# Reshaping a nanobody interface against RidA

The target is the enamine deaminase RidA from Alphaproteobacteria.

Target sequence: MPLSRGVAAGGFIFVSGQLGFGPDGELVEGGVSVQTQKTLLNIEAILQQAGATLDDVVKVTGWLASETDFPLFNEVYGAFFKFSPPARSMVVSKLLIPGALVELEAVAVCKT

Starting nanobody, numbered sequentially rather than by an antibody scheme: EVQLVESGGGLVQAGGSLRLSCVASGIDSSRGFIAWYRQPPGNERDWVATIIKDVTLRADSVKGRFTVSRDNAKNTLYLQMNSLEPEDTATYYCWDFDVSIWGQGTLVTVSS

Predicted starting complex, target first:
Amino acid sequence: MPLSRGVAAGGFIFVSGQLGFGPDGELVEGGVSVQTQKTLLNIEAILQQAGATLDDVVKVTGWLASETDFPLFNEVYGAFFKFSPPARSMVVSKLLIPGALVELEAVAVCKT
Amino acid sequence: EVQLVESGGGLVQAGGSLRLSCVASGIDSSRGFIAWYRQPPGNERDWVATIIKDVTLRADSVKGRFTVSRDNAKNTLYLQMNSLEPEDTATYYCWDFDVSIWGQGTLVTVSS
Repeated sequence: MPLSRGVAAGGFIFVSGQLGFGPDGELVEGGVSVQTQKTLLNIEAILQQAGATLDDVVKVTGWLASETDFPLFNEVYGAFFKFSPPARSMVVSKLLIPGALVELEAVAVCKT
Repeated sequence: EVQLVESGGGLVQAGGSLRLSCVASGIDSSRGFIAWYRQPPGNERDWVATIIKDVTLRADSVKGRFTVSRDNAKNTLYLQMNSLEPEDTATYYCWDFDVSIWGQGTLVTVSS
């Protein structure tokens, strides 16, 4: 894929859209709830390579395959962003990966 | 070698309680990304609960009745199941988000 997982620029870390892929390269079982959990963990893994965590995220943009999944998505999302949640945009869209229910990208602040 | 071993299953009457254990070996417990799933007879596996570091999440069907916890010194995840119902009858599995490995499962049967 012609993309970087994360790019540091201008004091920020830009994380490419992540899906709920496990280490075997397959989407995790458990529907949008578990896919959201793994998506956020995948974002954090990328941030950690740059010395950051989800606590440093200031913007999330997300795509859901179905609007009926939003309540379950939002419950999981809120558990990861309990304090000072980032700015957020969410829309419904067809996702490119078959079986994917959620895709998230993130922008975090670099810790210097 | 990575292994997850579940235990604590058995036969219990409705309204009763059980505590399941999942002992992990060969896994860095400091990452702590483990979930409980269950597979009712003749059905697909359903997500039950996840513990990620100090964050816990549970499926709506078990909220208020099941509690997940972890003992890092013993590298063990627990599922405390209270107010059990016949619908909770299933084989219970633990699963690690980082290595995508299932345990062998422990059977819980709830009689009416």

All structures here are computed models, and the effects on binding are predicted from them, not measured.

## The CDR2 and CDR3 contacts

The first trial is L57D, in CDR2 of the starting template, where the binder's Leu57 rests against target Gln37, Val76 and Ala79. The replacement is predicted to be harmful. The variant cannot be placed reliably on the target, so Leu57 stays. Aspartate probably suits this mostly nonpolar patch poorly, since its carboxylate would shed water without gaining an opposite charge to pair with.

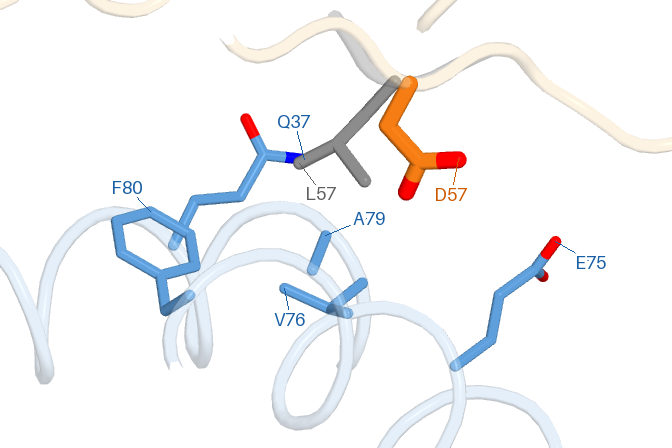
L57D laid onto the template's pose, with the old side chain in gray, the new one in orange, and target Gln37, Val76 and Ala79 among the residues in blue. Each close-up shows one of several predicted models, with close polar atoms joined by dashes; only those that persist from model to model count as bonds in the text.

Next comes D98Y in CDR3, where the binder's Asp98 only grazes target Pro23 and Lys38. This is predicted to be helpful, and Tyr98 enters the template. The tyrosine just brushes Pro23, while binder Ser100 loses its contact with target Asp24, so the contacts do not explain the gain.

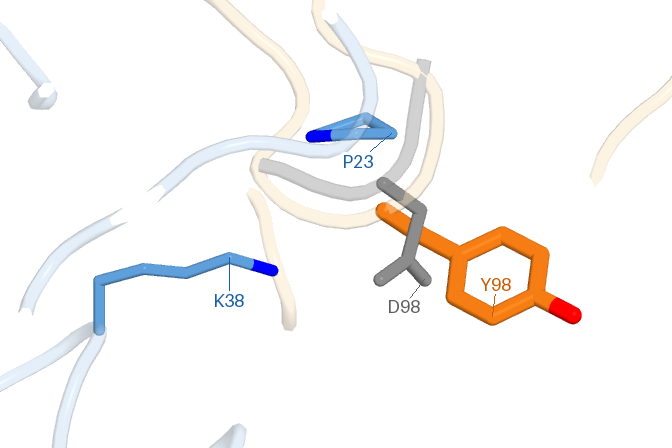
D98Y beside target Pro23 and Lys38.

F97I changes the neighboring binder residue. Phe97 lies against target Val34, Gln37, Lys38 and Leu41, and its backbone hydrogen bonds to Lys38. The change is predicted to be very harmful and is dropped. No dependable binding arrangement emerges. Isoleucine is hydrophobic too, but it is shorter and branches next to the backbone, which may keep it from fitting along this helix.

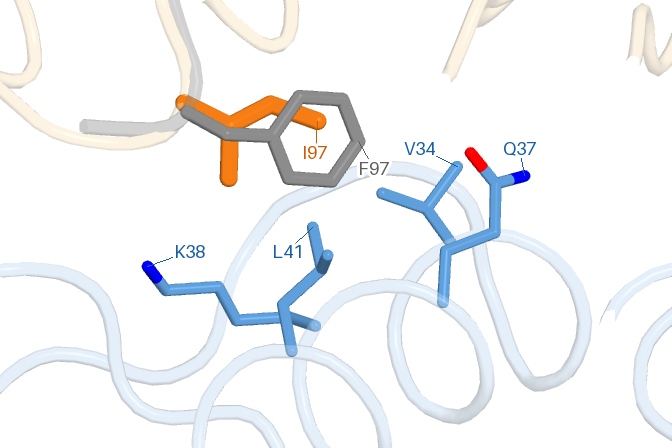
F97I with target Val34, Gln37, Lys38 and Leu41.

F33T/T50I/S100R alters all three CDRs. In the template, binder Phe33 touches target Leu41, binder Thr50 hydrogen bonds to target Gln37, and binder Ser100 sits against target Pro23. Together the replacements are predicted to be very harmful, and none is kept. The variant has no trustworthy placement. Isoleucine cannot supply threonine's side-chain hydrogen bond, which is one plausible cost, but the blame cannot be divided among the three.

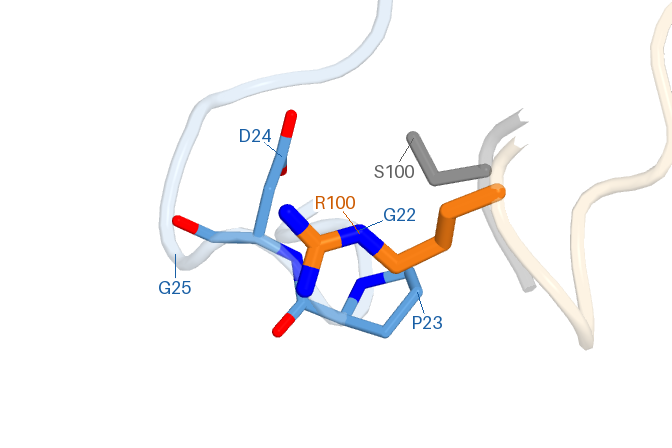
S100R laid onto the template's pose, near target Gly22, Pro23, Asp24 and Gly25.

## Around target Leu41, Glu44 and Phe80

I52Y replaces a CDR2 isoleucine that contacts target Gln37, Leu41 and Phe80. Tyrosine is predicted to be helpful here and is carried forward. It still meets Phe80 and adds a hydrogen bond to target Glu44. Nearby, binder Phe33 now reaches target Gln37 and Phe80, and binder Val55 also reaches Phe80. A ring tipped with a hydroxyl seems well matched to a site where nonpolar surface borders a carboxylate.

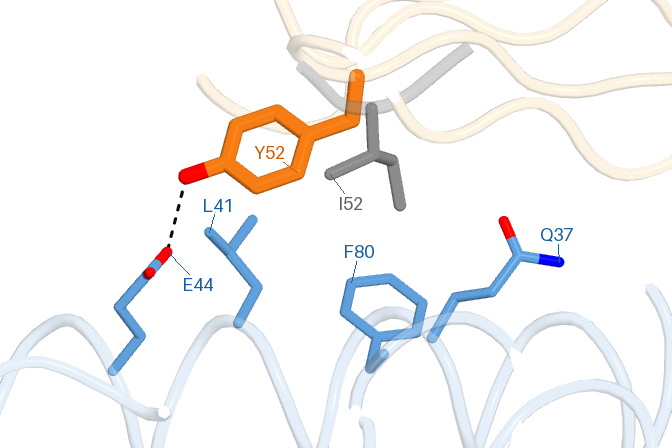
I52Y among target Gln37, Leu41, Glu44 and Phe80.

The next trial combines F33I/K53H/Y98V. At this point binder Phe33 contacts target Gln37, Leu41 and Phe80, binder Lys53 forms a salt bridge with target Glu44, and binder Tyr98 leans on Leu41. The combination is predicted to be harmful, leaving the template unchanged. Ile33 retains only Leu41, His53 has no lasting partner, and Val98 merely skims target Pro23 and Lys38. Binder Val55 also loses Phe80. Thinner packing and the missing salt bridge could both contribute.

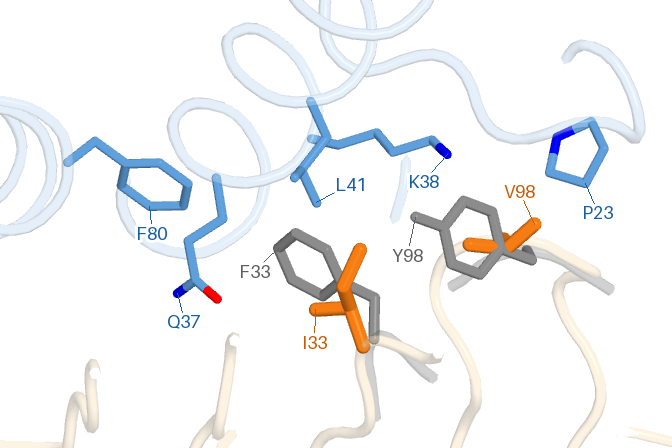
F33I and Y98V with target Pro23, Gln37, Lys38, Leu41 and Phe80.

V55Y puts an aromatic ring in CDR2 where the binder's valine touches target Phe80. It is predicted to be very harmful, and valine remains. Tyr55 contacts both Ala79 and Phe80 on the target, so lost contact is not the explanation. The ring may be too bulky to sit there without straining the loop.

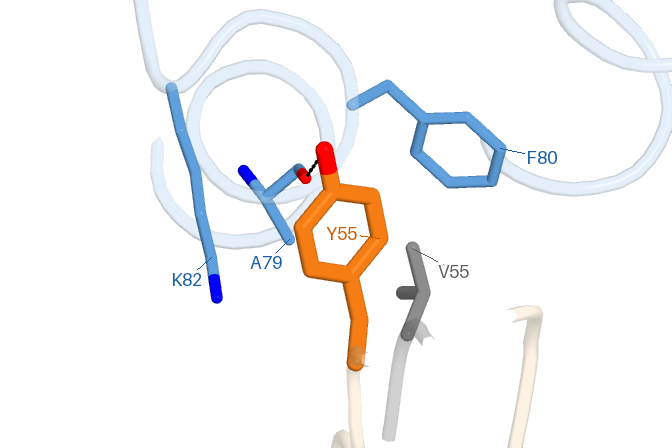
V55Y near target Ala79, Phe80 and Lys82.

## The target's Pro23 loop and Ala79 patch

V99R changes a CDR3 valine that has only glancing contact with target Pro23. The replacement is predicted to be helpful, so the template takes Arg99. Arginine touches Pro23 just as lightly and forms no salt bridge with the target, leaving the reason for the gain unclear.

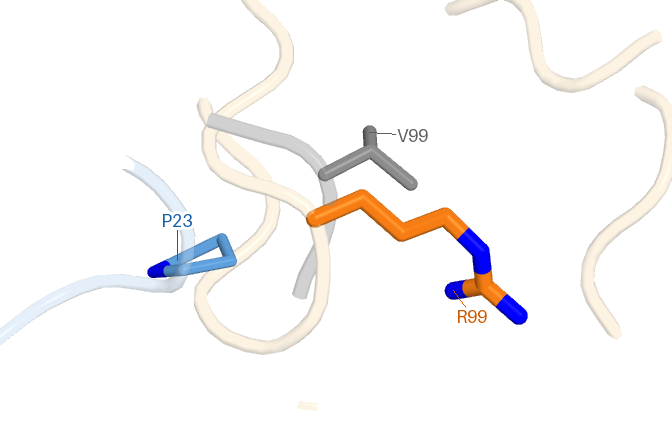
V99R next to target Pro23.

V55I returns to the binder valine beside target Phe80, extending it by one carbon. This is predicted to be helpful and is adopted. Ile55 lies against target Ala79 as well as Phe80. Tyrosine reaches the same residues with the opposite outcome, which suggests that the site favors a compact aliphatic shape.

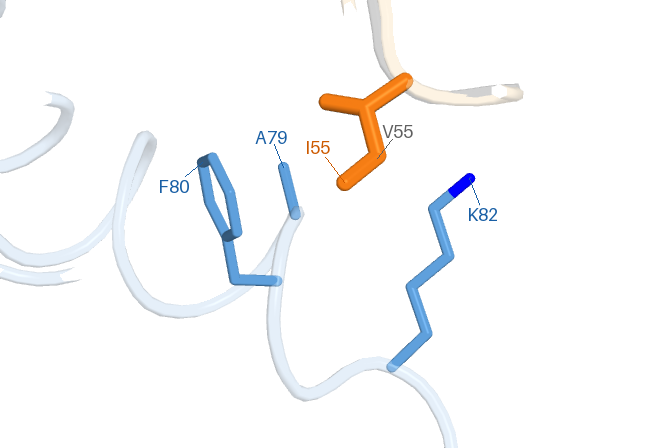
V55I with target Ala79, Phe80 and Lys82.

In S100D, the CDR3 serine resting on target Pro23 becomes aspartate. The prediction is that this is harmful, and Ser100 is retained. Asp100 keeps the proline contact but brings its negative charge close to target Asp24, so repulsion is the likely cost.

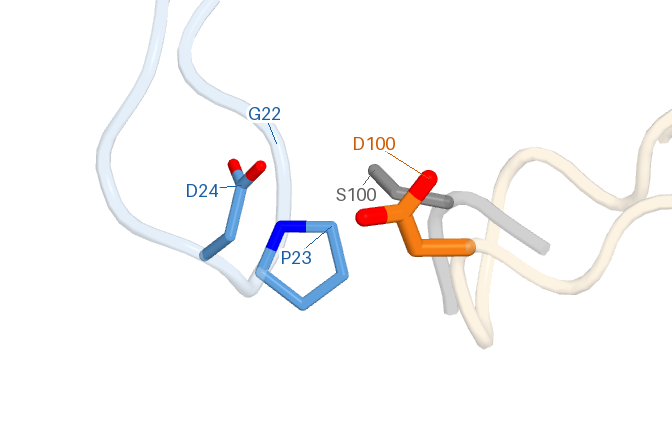
S100D beside target Gly22, Pro23 and Asp24.

I34L changes a CDR1 residue that makes no consistent contact with the target. It is predicted to be harmless, with essentially no change, and the template keeps Ile34. Leucine does not engage the target either, as might be expected of a conservative exchange outside the contact surface.

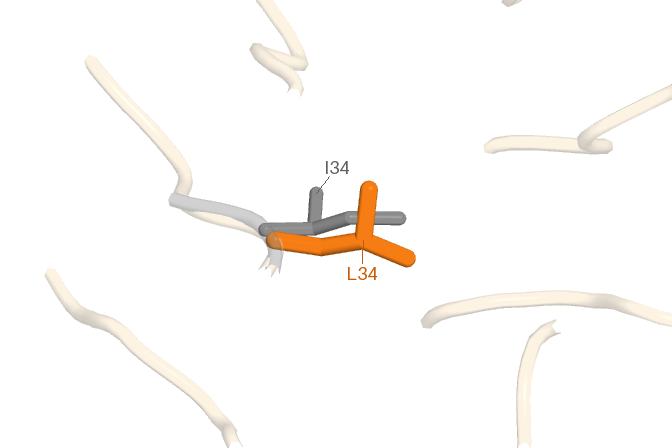
I34L, with no target residue close enough to be drawn.

I55E places a carboxylate where binder Ile55 covers target Ala79 and Phe80. This replacement is predicted to be very harmful and is discarded. Glu55 gives up both contacts and instead lies against target Lys82, forming a salt bridge. The ion pair apparently cannot repay the lost nonpolar packing, perhaps because water competes well for charges at a protein surface.

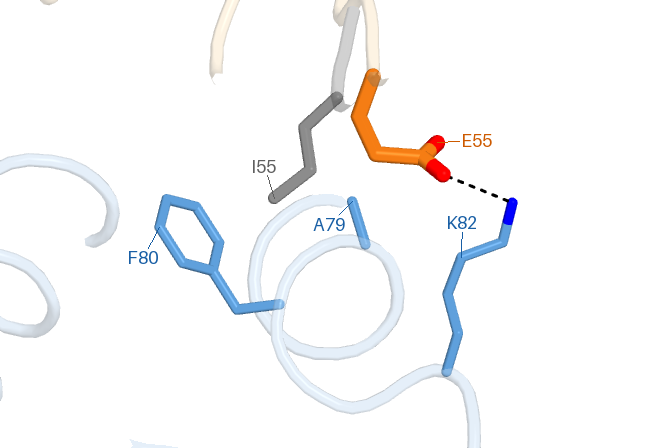
I55E near target Ala79, Phe80 and Lys82.

L57M revisits the binder leucine that sits on target Gln37, Val76 and Ala79. Methionine is predicted to be harmful, so leucine stays. Met57 keeps those partners and even reaches target Phe80, so the contacts alone do not account for the loss. Taken with L57D, it suggests that the patch favors both leucine's nonpolar character and its branched, less flexible shape.

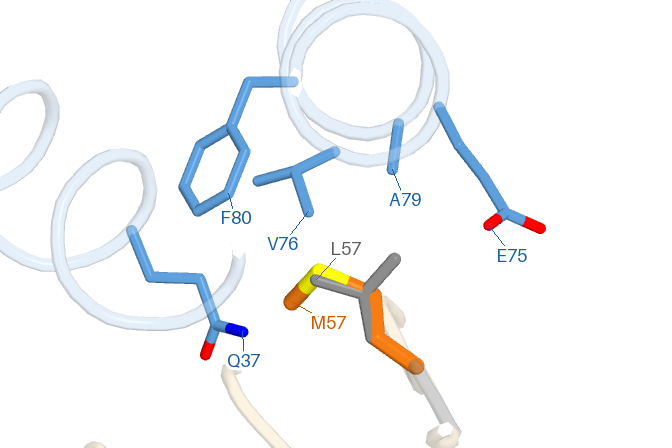
L57M with target Gln37, Glu75, Val76, Ala79 and Phe80.

## Along the target helix from Val34 to Glu44

F97W enlarges the CDR3 ring that now contacts target Val34, Gln37 and Lys38, at a position whose backbone hydrogen bonds to Lys38. Tryptophan is predicted to be very harmful and is not kept. As with isoleucine, the bound arrangement becomes uncertain. The position seems sensitive to shape, and the wider indole may not fit against the helix.

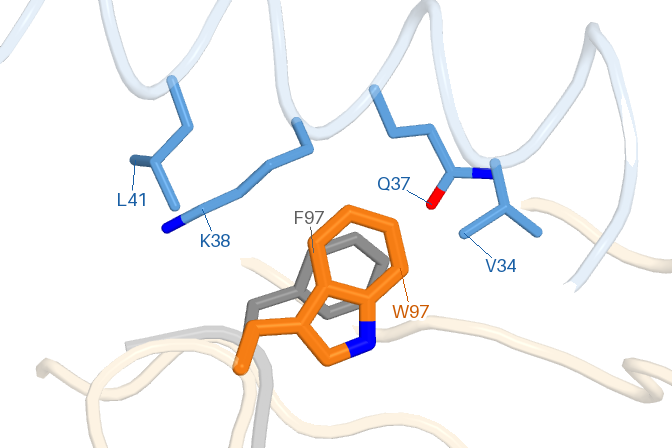
F97W beside target Val34, Gln37, Lys38 and Leu41.

G32A/F33V/F97M changes that same phenylalanine together with two CDR1 residues. Binder Gly32 has no regular target partner, while binder Phe33 touches target Gln37, Leu41 and Phe80. The set is predicted to be helpful, and all three replacements join the template. Ala32 remains out of contact, Val33 touches only Leu41, and Met97 only target Lys38. Binder Tyr52 gains packing against Leu41 as binder Tyr98 loses it.

The edited residues thus touch less of the target than before. A smaller residue at 33 and a flexible, unbranched one at 97 might let the surfaces settle together more comfortably, but no single replacement can be credited.

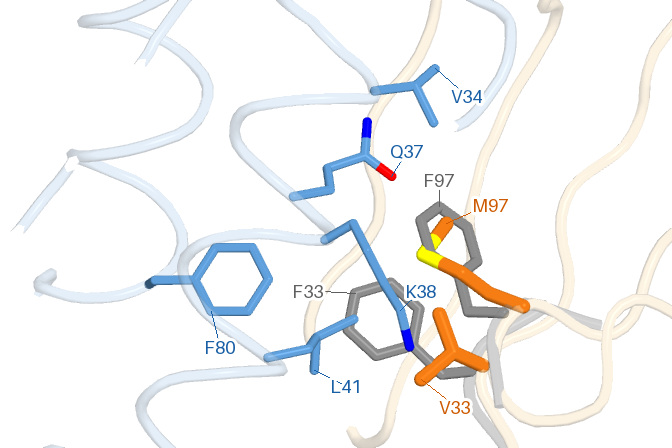
F97M and F33V with target Val34, Gln37, Lys38, Leu41 and Phe80.

Y52I restores the original residue where binder Tyr52 now contacts target Leu41, Glu44 and Phe80 and hydrogen bonds to Glu44. The reversal is predicted to be harmful, and tyrosine stays. Ile52 keeps Leu41 and Phe80 but loses Glu44, while binder Leu57 slips off target Ala79. This supports the idea that tyrosine's reach to the glutamate matters, even with different neighbors.

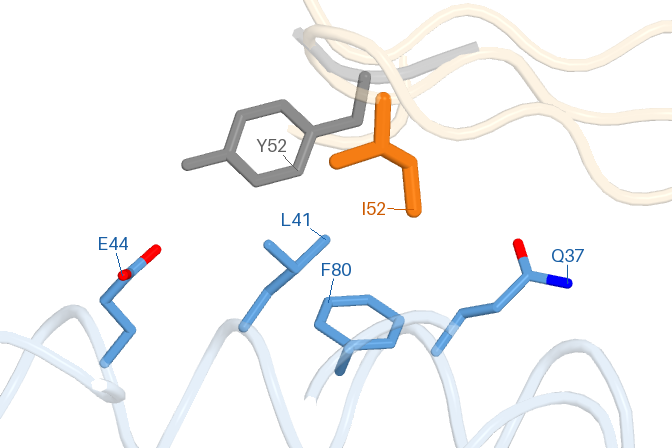
Y52I among target Gln37, Leu41, Glu44 and Phe80.

Y98E replaces a CDR3 tyrosine that by now only brushes target Pro23, Lys38, Leu41 and Glu44. It is predicted to be helpful, and Glu98 goes into the template. The glutamate lightly touches Pro23, Lys38 and Leu41, with no salt bridge. Distant attraction to Lys38 is conceivable, but tyrosine is favored over aspartate here in the starting design, so charge alone cannot explain both results. Side-chain length or the changed surroundings may matter.

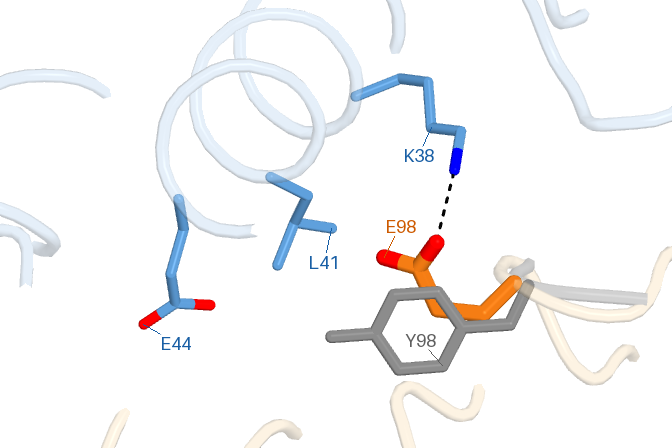
Y98E near target Lys38, Leu41 and Glu44.

Y52R puts a positive charge in place of the binder tyrosine that lies on target Leu41 and Phe80 and hydrogen bonds to target Glu44. Arginine is predicted to be harmful, so Tyr52 is retained. Arg52 still meets Leu41 and Phe80 and makes a salt bridge with Glu44. Binder Met97 gains Leu41, but binder Ile55 loses Phe80. Tyrosine's rigid ring probably supports the surrounding packing better than a flexible charged chain does.

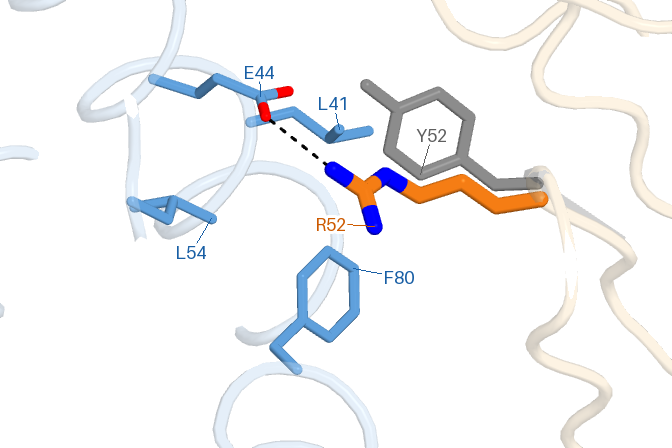
Y52R with target Leu41, Glu44 and Phe80.

## The interface as a whole

The best design carries G32A/F33V/I52Y/V55I/F97M/D98E/V99R. It is predicted to bind far better than the starting nanobody, and its interface is modelled with confidence.

Final sequence: EVQLVESGGGLVQAGGSLRLSCVASGIDSSRAVIAWYRQPPGNERDWVATIYKDITLRADSVKGRFTVSRDNAKNTLYLQMNSLEPEDTATYYCWDMERSIWGQGTLVTVSS

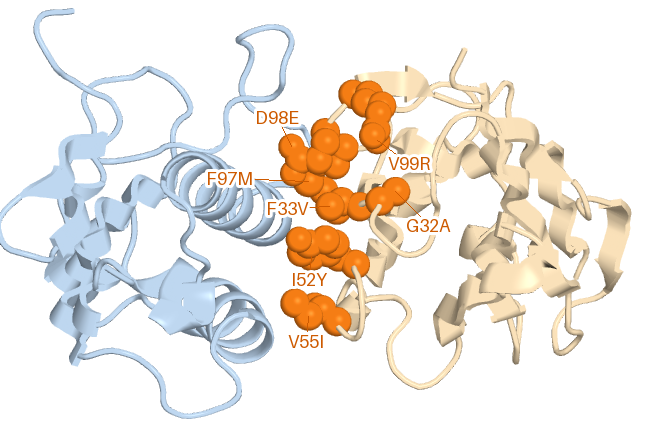
The final complex, with the target in pale blue, the binder in pale orange, and side chains that differ from the start as orange spheres.

The predictions favor a binder whose CDR2 covers the nonpolar surface of two target helices with closely fitting side chains. That means tyrosine at 52 to span target Leu41, Phe80 and Glu44, isoleucine at 55 against target Ala79 and Phe80, and leucine at 57 against target Gln37, Val76 and Ala79. Binder Thr50 adds a hydrogen bond to Gln37. Binder Val33 on Leu41 and Met97 on target Lys38 are favored as a set with binder Ala32. Near target Pro23, the preferred binder residues are a small, neutral Ser100 and, for less evident reasons, Glu98 and Arg99.

Other modelled contacts are untested by any replacement. Binder Tyr37 and Arg45 engage target Glu29, binder Trp47 covers target Ser33 and Val34, and binder Trp95 rests on target Val28. Binder Lys63 pairs with target Glu75, which also lies near the like charge of binder Asp60.

The predictions argue against acidic residues at binder positions 55, 57 and 100, tyrosine at 55, methionine at 57, isoleucine or arginine at 52, and isoleucine or tryptophan at 97. Around target Phe80, they favor preserving snug nonpolar packing over trading it for a new salt bridge.